Changing a nanobody against KhpA, residue by residue

The starting design was a nanobody modelled against the RNA-binding protein KhpA from Bacillota, possibly just one domain of it.

Target sequence: MNEPVPSGARALLVLLLSNLVDHPDAVRVLEQERSGAVIFRVSVHPEDVGKVVGRGGRIVKAIRNLVRAAASQEGRRAMVEVGSP

Starting nanobody: QVQLVESGGGLVQAGGSLTLSCVASGRTSSVNVMGWFRQAPGKEREFVAAIHLVGGTTNYADSVKGRFTISRDDAKNTVYLQMNSLKPEETAVYYCAASLTIGGVYRADKYDYWGQGTQVTVSS

Structure prediction before any mutation:
């Protein structure tokens, strides 16, 4: 169960983003619970959107898969939504 | 919303030590960085220390390295600033701050939530 510090899924997402972006000071990861799932709402600097989404959406799809797997190990459902700031 | 409450300030003689505490409450799950800033009268608020909640990386202002230690208590949503070998010029109001960003730890404008401050007075 989650402690007051970030969960494993959140920690993984933050780690992935910090290695992908050039402007971590503009990256926010908001956590919201809906219907028994956690939604991670990610915003990034406009110059970093392509780095997070990737060609054909391949990078963000991989991020979503990894975060979902990490959350499942904690008994949670998770979704990642990438938006602009 | 995130609320931050500092405590532990007070009067101390030069060379002495104090520990400041900051308790976070509310919707803390989105906080990525906790930091301490200080402001002396007539000066701008300046960075003191920060800790990343993912990985535990710490950053310090050059003026406090080796003397101050930032840490956290995972179970209590609490961040601490241990201040050793205090100097009179470190007299200031000390503020706890929280950032929803994953970087920009040194800049006050990157912090989204602030405490009310706690006075630290270091006498000669």
């Amino acid at each position: 169960m989650n402690e007051p510090v970030p969960s494993g899924a959140r920690a993984l997402l933050v780690l992935l983003l910090s290695n992908l972006v050039d402007h971590p000071d503009a990256v926010r990861v908001l956590e919201q619970e809906r219907s028994g799932a956690v939604i991670f709402r990610v915003s990034v600097h406009p110059e970093d959107v392509g780095k997070v989404v990737g060609r054909g959406g391949r990078i963000v799809k991989a991020i979503r898969n990894l975060v979902r797997a990490a959350a499942s190990q904690e008994g949670r459902r998770a979704m990642v939504e990438v938006g602009s700031p | 919303q995130v609320q931050l409450v500092e405590s532990g300030g007070g009067l101390v003689q030069a060379g002495g030590s104090l520990t400041l505490s900051c308790v976070a409450s509310g919707r803390t799950s989105s906080v990525n960085v906790m930091g301490w800033f200080r402001q002396a009268p007539g000066k701008e608020r300046e960075f003191v220390a920060a800790i990343h909640l993912v990985g535990g990386t710490t950053n310090y202002a050059d003026s406090v390295k080796g003397r101050f230690t930032i840490s956290r208590d995972d179970a209590k949503n609490t961040v601490y600033l241990q201040m050793n070998s205090l100097k009179p010029e470190e007299t200031a109001v000390y503020y706890c701050a929280a950032s929803l960003t994953i970087g920009g730890v040194y800049r006050a404008d990157k912090y989204d939530y602030w405490g009310q401050g706690t006075q630290v007075t270091v006498s000669s």

Numbering runs sequentially along each chain rather than following an antibody scheme. All structures were computed, as was every verdict on whether a change helped, hurt or preserved binding; nothing was measured.

In CDR1, Ser29, Ser30 and Asn32 hydrogen-bonded to the target's helical Arg10, and the serines also reached its strand at Leu30 and Glu31. Val54 of CDR2 rested on target Pro6, Ala11 and Val14, and framework Asp74 on target Val5. In CDR3, Ile102 lay among target Val14, Leu17, Ser18, Pro24 and Val27, with Thr101 and Gly103 making contacts on either side. The nanobody's Lys110 and Asp112 formed salt bridges with target Asp25 and Arg28, respectively.

Each round was built on, and compared with, the best design so far, called the reference.

Round 1. Val31Trp + Gly104Ile was predicted to weaken binding sharply and was dropped. Val31 in CDR1 had only grazed target Arg10, as Gly104 in CDR3 had target Asp25. The variant could not be placed reliably on the target. Either larger side chain may have been hard to accommodate at the interface's edge.

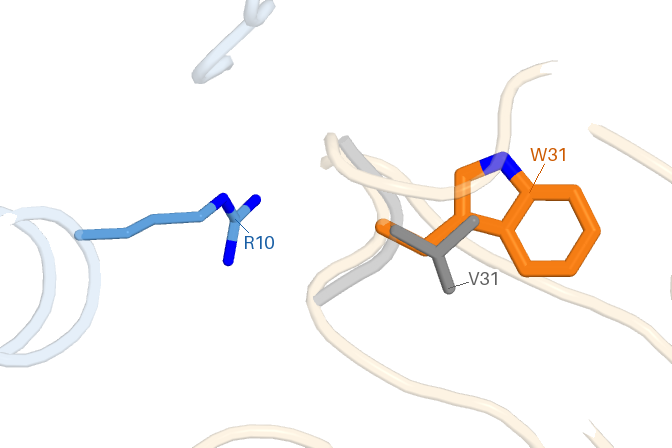
Val31Trp beside target Arg10, with the old side chain in gray, the new one in orange and target residues in blue. Each close-up shows one of several predicted models, with close polar atoms joined by dashes; the discussion ignores those that don't recur across predictions.

Round 2. With Ser30Asn + Gly104Glu, predicted affinity fell steeply, so the reference stood. Ser30 had hydrogen-bonded to target Arg10 and the Glu31 backbone while leaning on Leu30. No dependable complex emerged to show what Asn did instead. Glu104 might have been repelled by nearby target Asp25, but the pairing left the cause open.

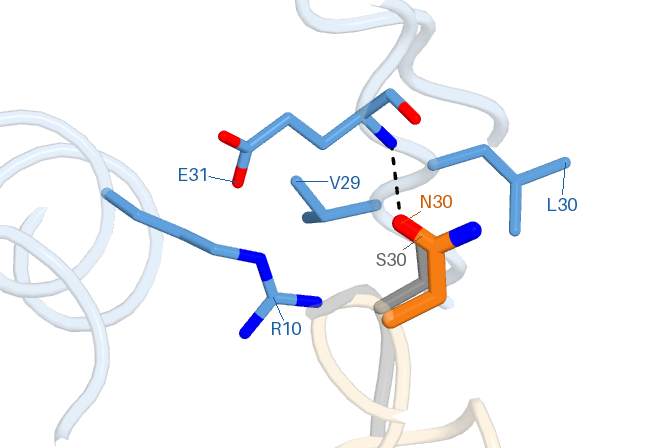
Ser30Asn with target Arg10, Val29, Leu30 and Glu31.

Round 3. Val54Leu + Ile102Arg was far less likely to bind, by the model, and was discarded. Both original residues had covered largely nonpolar target surface, sharing Val14 between them. The variant's placement was uncertain. Burying a charged arginine against target Val14, Leu17 and Val27 would be costly, though the longer Leu54 could also have contributed.

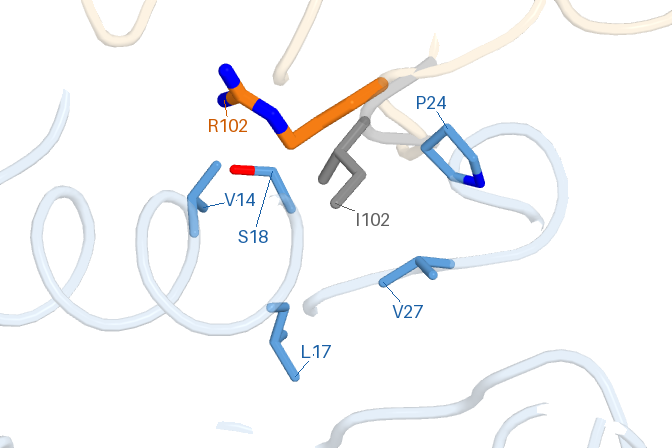
Ile102Arg laid onto the earlier design's pose, among target Val14, Leu17, Ser18, Pro24 and Val27.

Round 4. Ser30Thr, on its own, ranked much lower and was not kept. Threonine preserved the backbone hydrogen bond to target Arg10 but lost both the contact with Leu30 and the bond to the Glu31 backbone. Its extra methyl group branches off close to the main chain, which plausibly stopped CDR1 from settling against the target's strand.

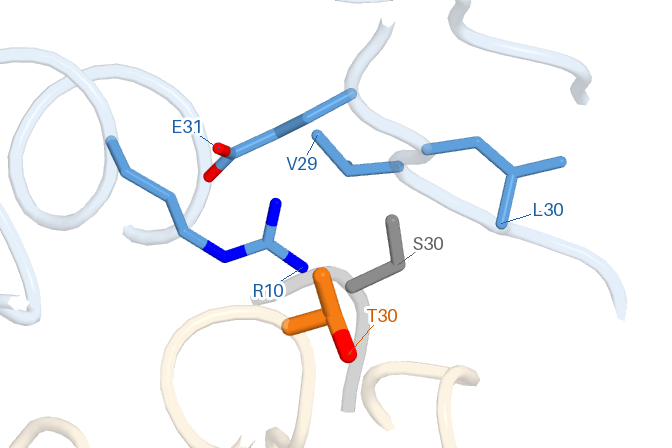
Ser30Thr near target Arg10, Leu30 and Glu31.

Round 5. Asn32Lys + Val54Leu was expected to be a far weaker binder, leaving the reference in place. Asn32 had hydrogen-bonded to target Arg10, so lysine would put two positive charges close together. The model found no convincing arrangement, however, and Leu54 had now appeared in two such variants, so charge repulsion was only one candidate explanation.

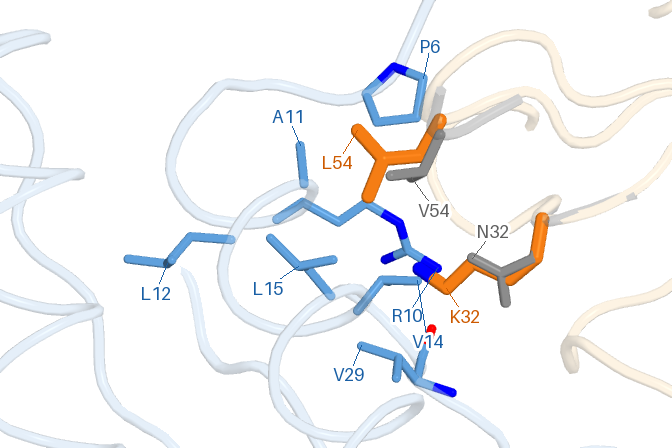
Asn32Lys and Val54Leu laid onto the earlier design's pose, with target Pro6, Arg10, Ala11 and Val14.

Round 6. Ser30Asn + Val105Pro was predicted to strengthen binding and became the reference. Asn30 retained serine's contacts with target Arg10, Leu30 and Glu31, while position 105 in CDR3 had no lasting target contact before or after. The contacts therefore did not explain the gain, although proline may have stiffened the loop. Since Asn30 was tolerated here, Gly104Glu became the likelier problem in round 2.

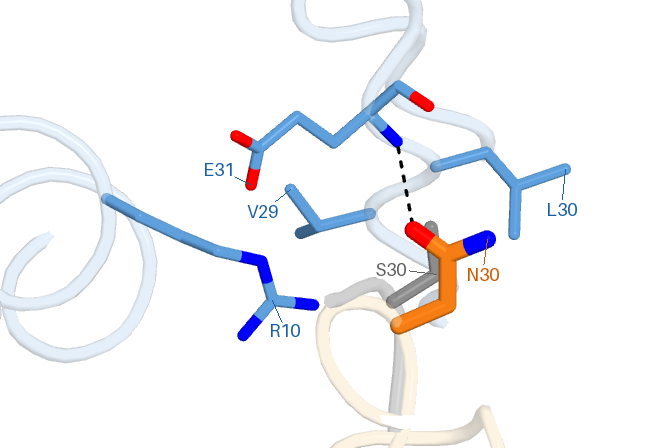
Ser30Asn alongside target Arg10, Val29, Leu30 and Glu31.

Round 7. Val54Trp + Thr101Phe brought a large fall in predicted affinity and was set aside. In the reference, Val54 sat on target Ala11 and Val14, and Thr101 lay against Asp25 and Arg28. No trustworthy binding geometry remained. Aromatic rings may have been too bulky for one or both sites.

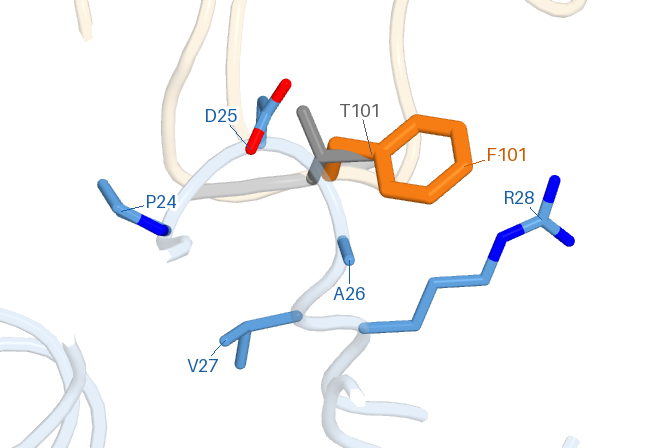
Thr101Phe next to target Pro24, Asp25, Val27 and Arg28.

Round 8. Ile102Phe + Gly103Tyr ranked far below the reference and went no further. Besides its side-chain contacts, Ile102 had made backbone-to-backbone hydrogen bonds with target Pro24 and Val27, and Gly103 had made one with Pro24. The variant had no well-defined position on the target. Such bonds need the chains to approach closely, which two adjacent rings could have prevented.

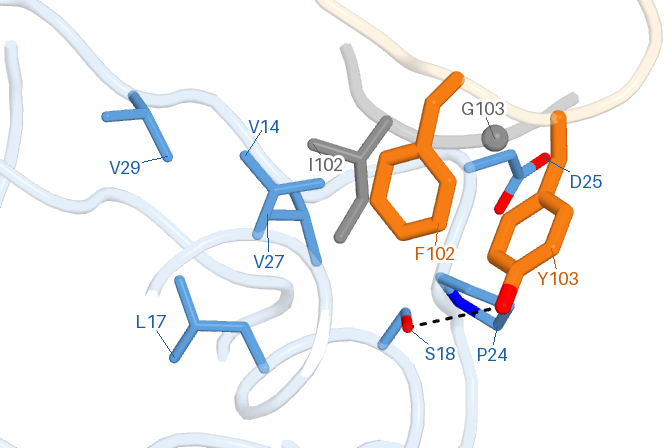
Ile102Phe and Gly103Tyr with target Val14, Leu17, Pro24, Asp25 and Val27.

Round 9. Thr58Ser + Ile102Val was expected to bind much more weakly, and neither change was retained. Position 58 in CDR2 stayed clear of the target. Val102 kept the backbone bonds and still touched target Val14, Pro24 and Val27, but, being one carbon shorter, no longer reached Leu17 or Ser18. That lost coverage was the likelier cause, though an indirect effect of Ser58 could not be excluded.

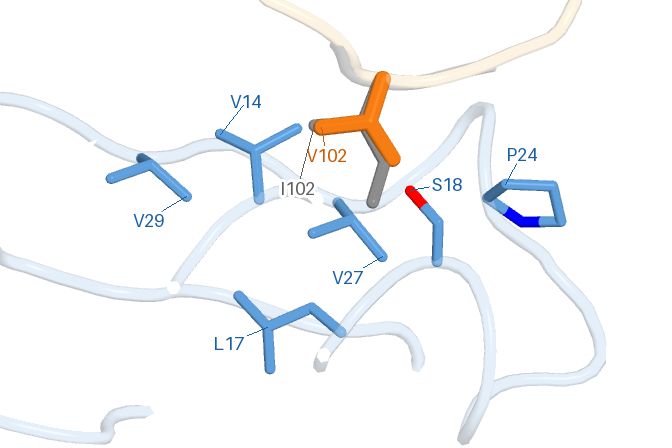
Ile102Val among target Val14, Leu17, Ser18, Pro24 and Val27.

Round 10. Ser29Gln raised predicted affinity and was carried forward. In the reference, Ser29 was down to its backbone hydrogen bond with target Arg10, having lost the Glu31 contact of the starting design. Glutamine kept that bond and lay against Glu31. The gain belonged to this single change, probably because a longer, neutral polar side chain could reach the acidic strand residue.

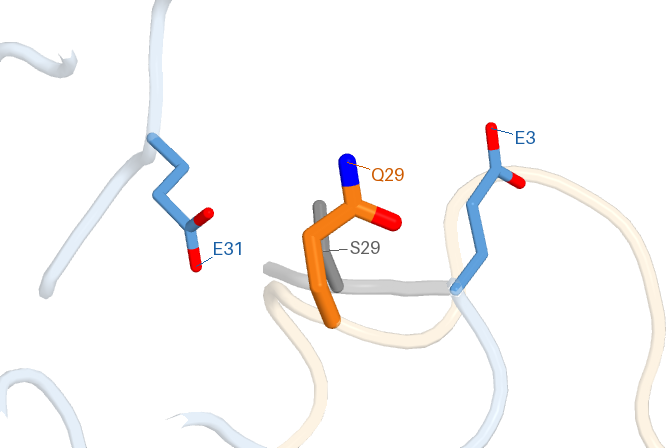
Ser29Gln with target Glu3 and Glu31.

Round 11. Leu100Ile + Gly104Asp was much less likely to bind, by the model, so the reference held. Leu100 in CDR3 had brushed the target from Val27 to Leu30, and Gly104 had lightly touched Asp25. The variant could not be positioned with confidence. All three replacements of Gly104 had now fared badly, hinting that the loop needed glycine's flexibility, but each had come with another change.

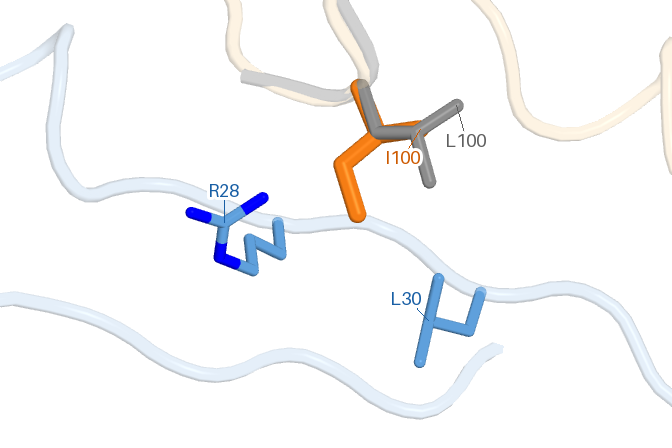
Leu100Ile beside target Arg28 and Leu30.

Round 12. Val54Asn was predicted to weaken binding greatly and was rejected. Asparagine still lay on target Ala11 and Val14, and even added a hydrogen bond to the Ala11 backbone. That bond presumably did not repay the cost of stripping water from an amide on a nonpolar helix face. Together with the leucine and tryptophan variants, this suggested that the site suited a compact hydrophobic residue.

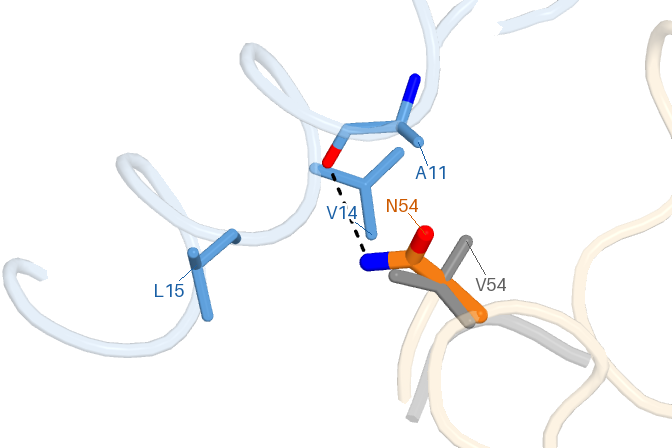
Val54Asn against target Ala11, Val14 and Leu15.

Round 13. For Leu100Arg + Thr101Pro, predicted affinity dropped heavily, and the pair was abandoned. With no reliable complex, the reasons could only be guessed. Arg100 would bring positive charge near target Arg28, while Pro101 would replace the threonine resting on target Asp25 and Arg28 and constrain the backbone just before Ile102.

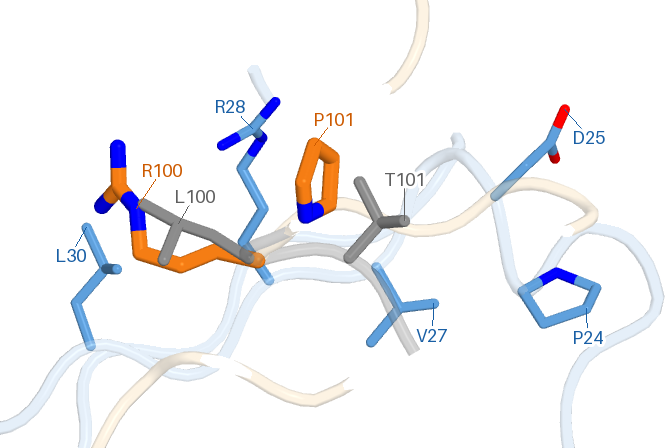
Leu100Arg and Thr101Pro laid onto the earlier design's pose, with target Asp25, Val27, Arg28 and Leu30.

Round 14. Asn32Asp + Val33Ile was expected to be a stronger binder and took over as the reference. The hydrogen bond from position 32 to target Arg10 became a salt bridge, with little alteration in side-chain shape. Neither valine nor isoleucine at neighboring position 33 held a contact with the target. The new charge pair was the natural explanation, although Ile33 might have helped within the nanobody.

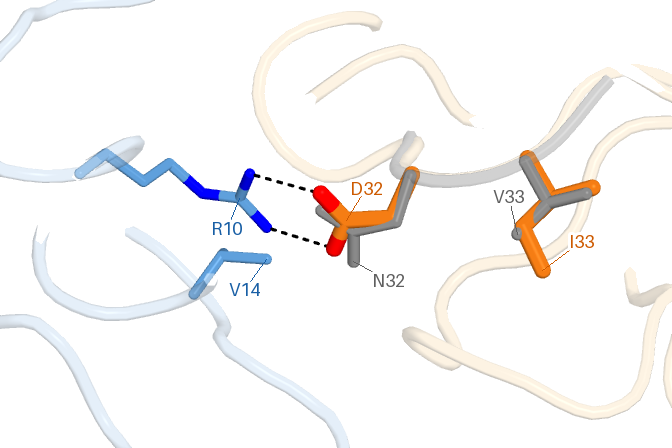
Asn32Asp and Val33Ile near target Arg10 and Val14.

Round 15. Asp32Leu + Ile102Ala ranked lower and was not adopted. Leu32 gave up the Arg10 salt bridge and touched target Val14 instead. Ala102 made backbone bonds and side-chain contacts with target Pro24 and Val27 but lost Val14, Leu17 and Ser18. Meanwhile, the nanobody's Val54 picked up target Pro6 and Leu15. These new contacts may explain why the drop was milder than with Val102, despite the smaller side chain.

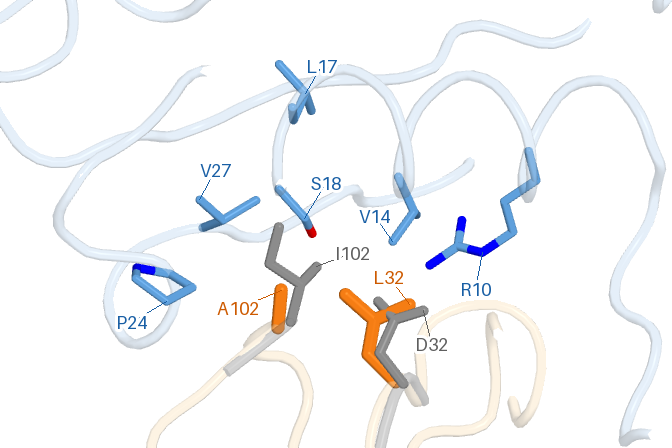
Asp32Leu and Ile102Ala with target Arg10, Val14, Leu17, Pro24 and Val27.

Round 16. Gln29Ser + Asn30Ser, restoring both original serines, was predicted to weaken binding severely, so the reference stayed. Ser29 lost glutamine's contact with target Glu31. Ser30 still touched Leu30 and made a backbone bond to Arg10, but lacked the bond Asn30 had made to the Glu31 backbone. Losing both links to Glu31 probably loosened CDR1, though the shares of the two changes could not be separated.

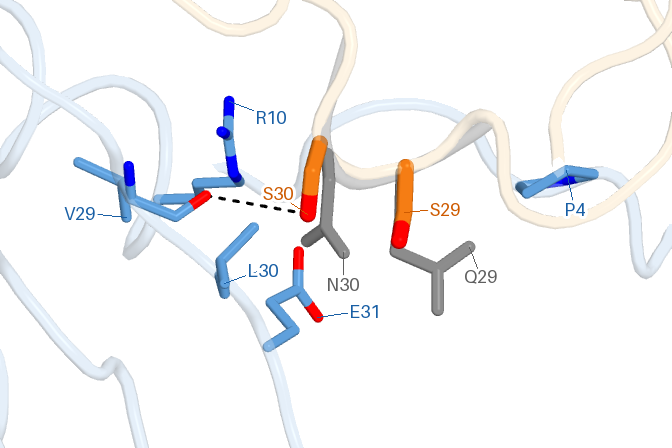
Gln29Ser and Asn30Ser with target Arg10, Val29, Leu30 and Glu31.

The best design overall was the one from round 14, carrying Ser29Gln + Ser30Asn + Asn32Asp + Val33Ile + Val105Pro. It ranked far above the starting design, and its interface was predicted with confidence. That interface also included a hydrogen bond from the nanobody's unchanged Arg27 to the target's Glu31 backbone.

Final nanobody: QVQLVESGGGLVQAGGSLTLSCVASGRTQNVDIMGWFRQAPGKEREFVAAIHLVGGTTNYADSVKGRFTISRDDAKNTVYLQMNSLKPEETAVYYCAASLTIGGPYRADKYDYWGQGTQVTVSS

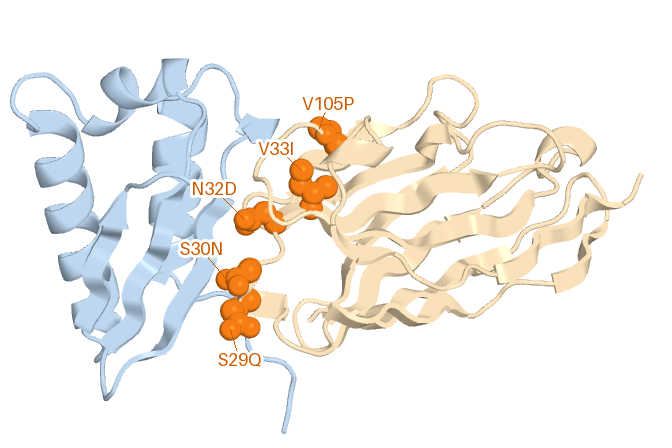
The whole final complex, with the target in pale blue, the nanobody in pale orange and side chains that differ from the start as orange spheres.

For this target, the predictions favored a polar CDR1: an acidic residue at 32 facing target Arg10, with glutamine at 29 and asparagine at 30 reaching target Glu31. They favored a compact hydrophobic valine at 54 on the target's Ala11 and Val14, and isoleucine at 102 spanning its Val14, Leu17, Ser18, Pro24 and Val27. Small neighbors, Thr101 and Gly103, accompanied the close backbone pairing there. The nanobody's Lys110 and Asp112 complemented target Asp25 and Arg28, though neither was ever varied.

The clearest things to avoid, by these predictions, were threonine at 30 and a polar asparagine at 54, each tested alone. On the weaker evidence of paired changes, the predictions also disfavored lysine or leucine at 32, larger residues at 31, 54 and 103, and any of the replacements tried for Leu100, Thr101, Ile102 or Gly104.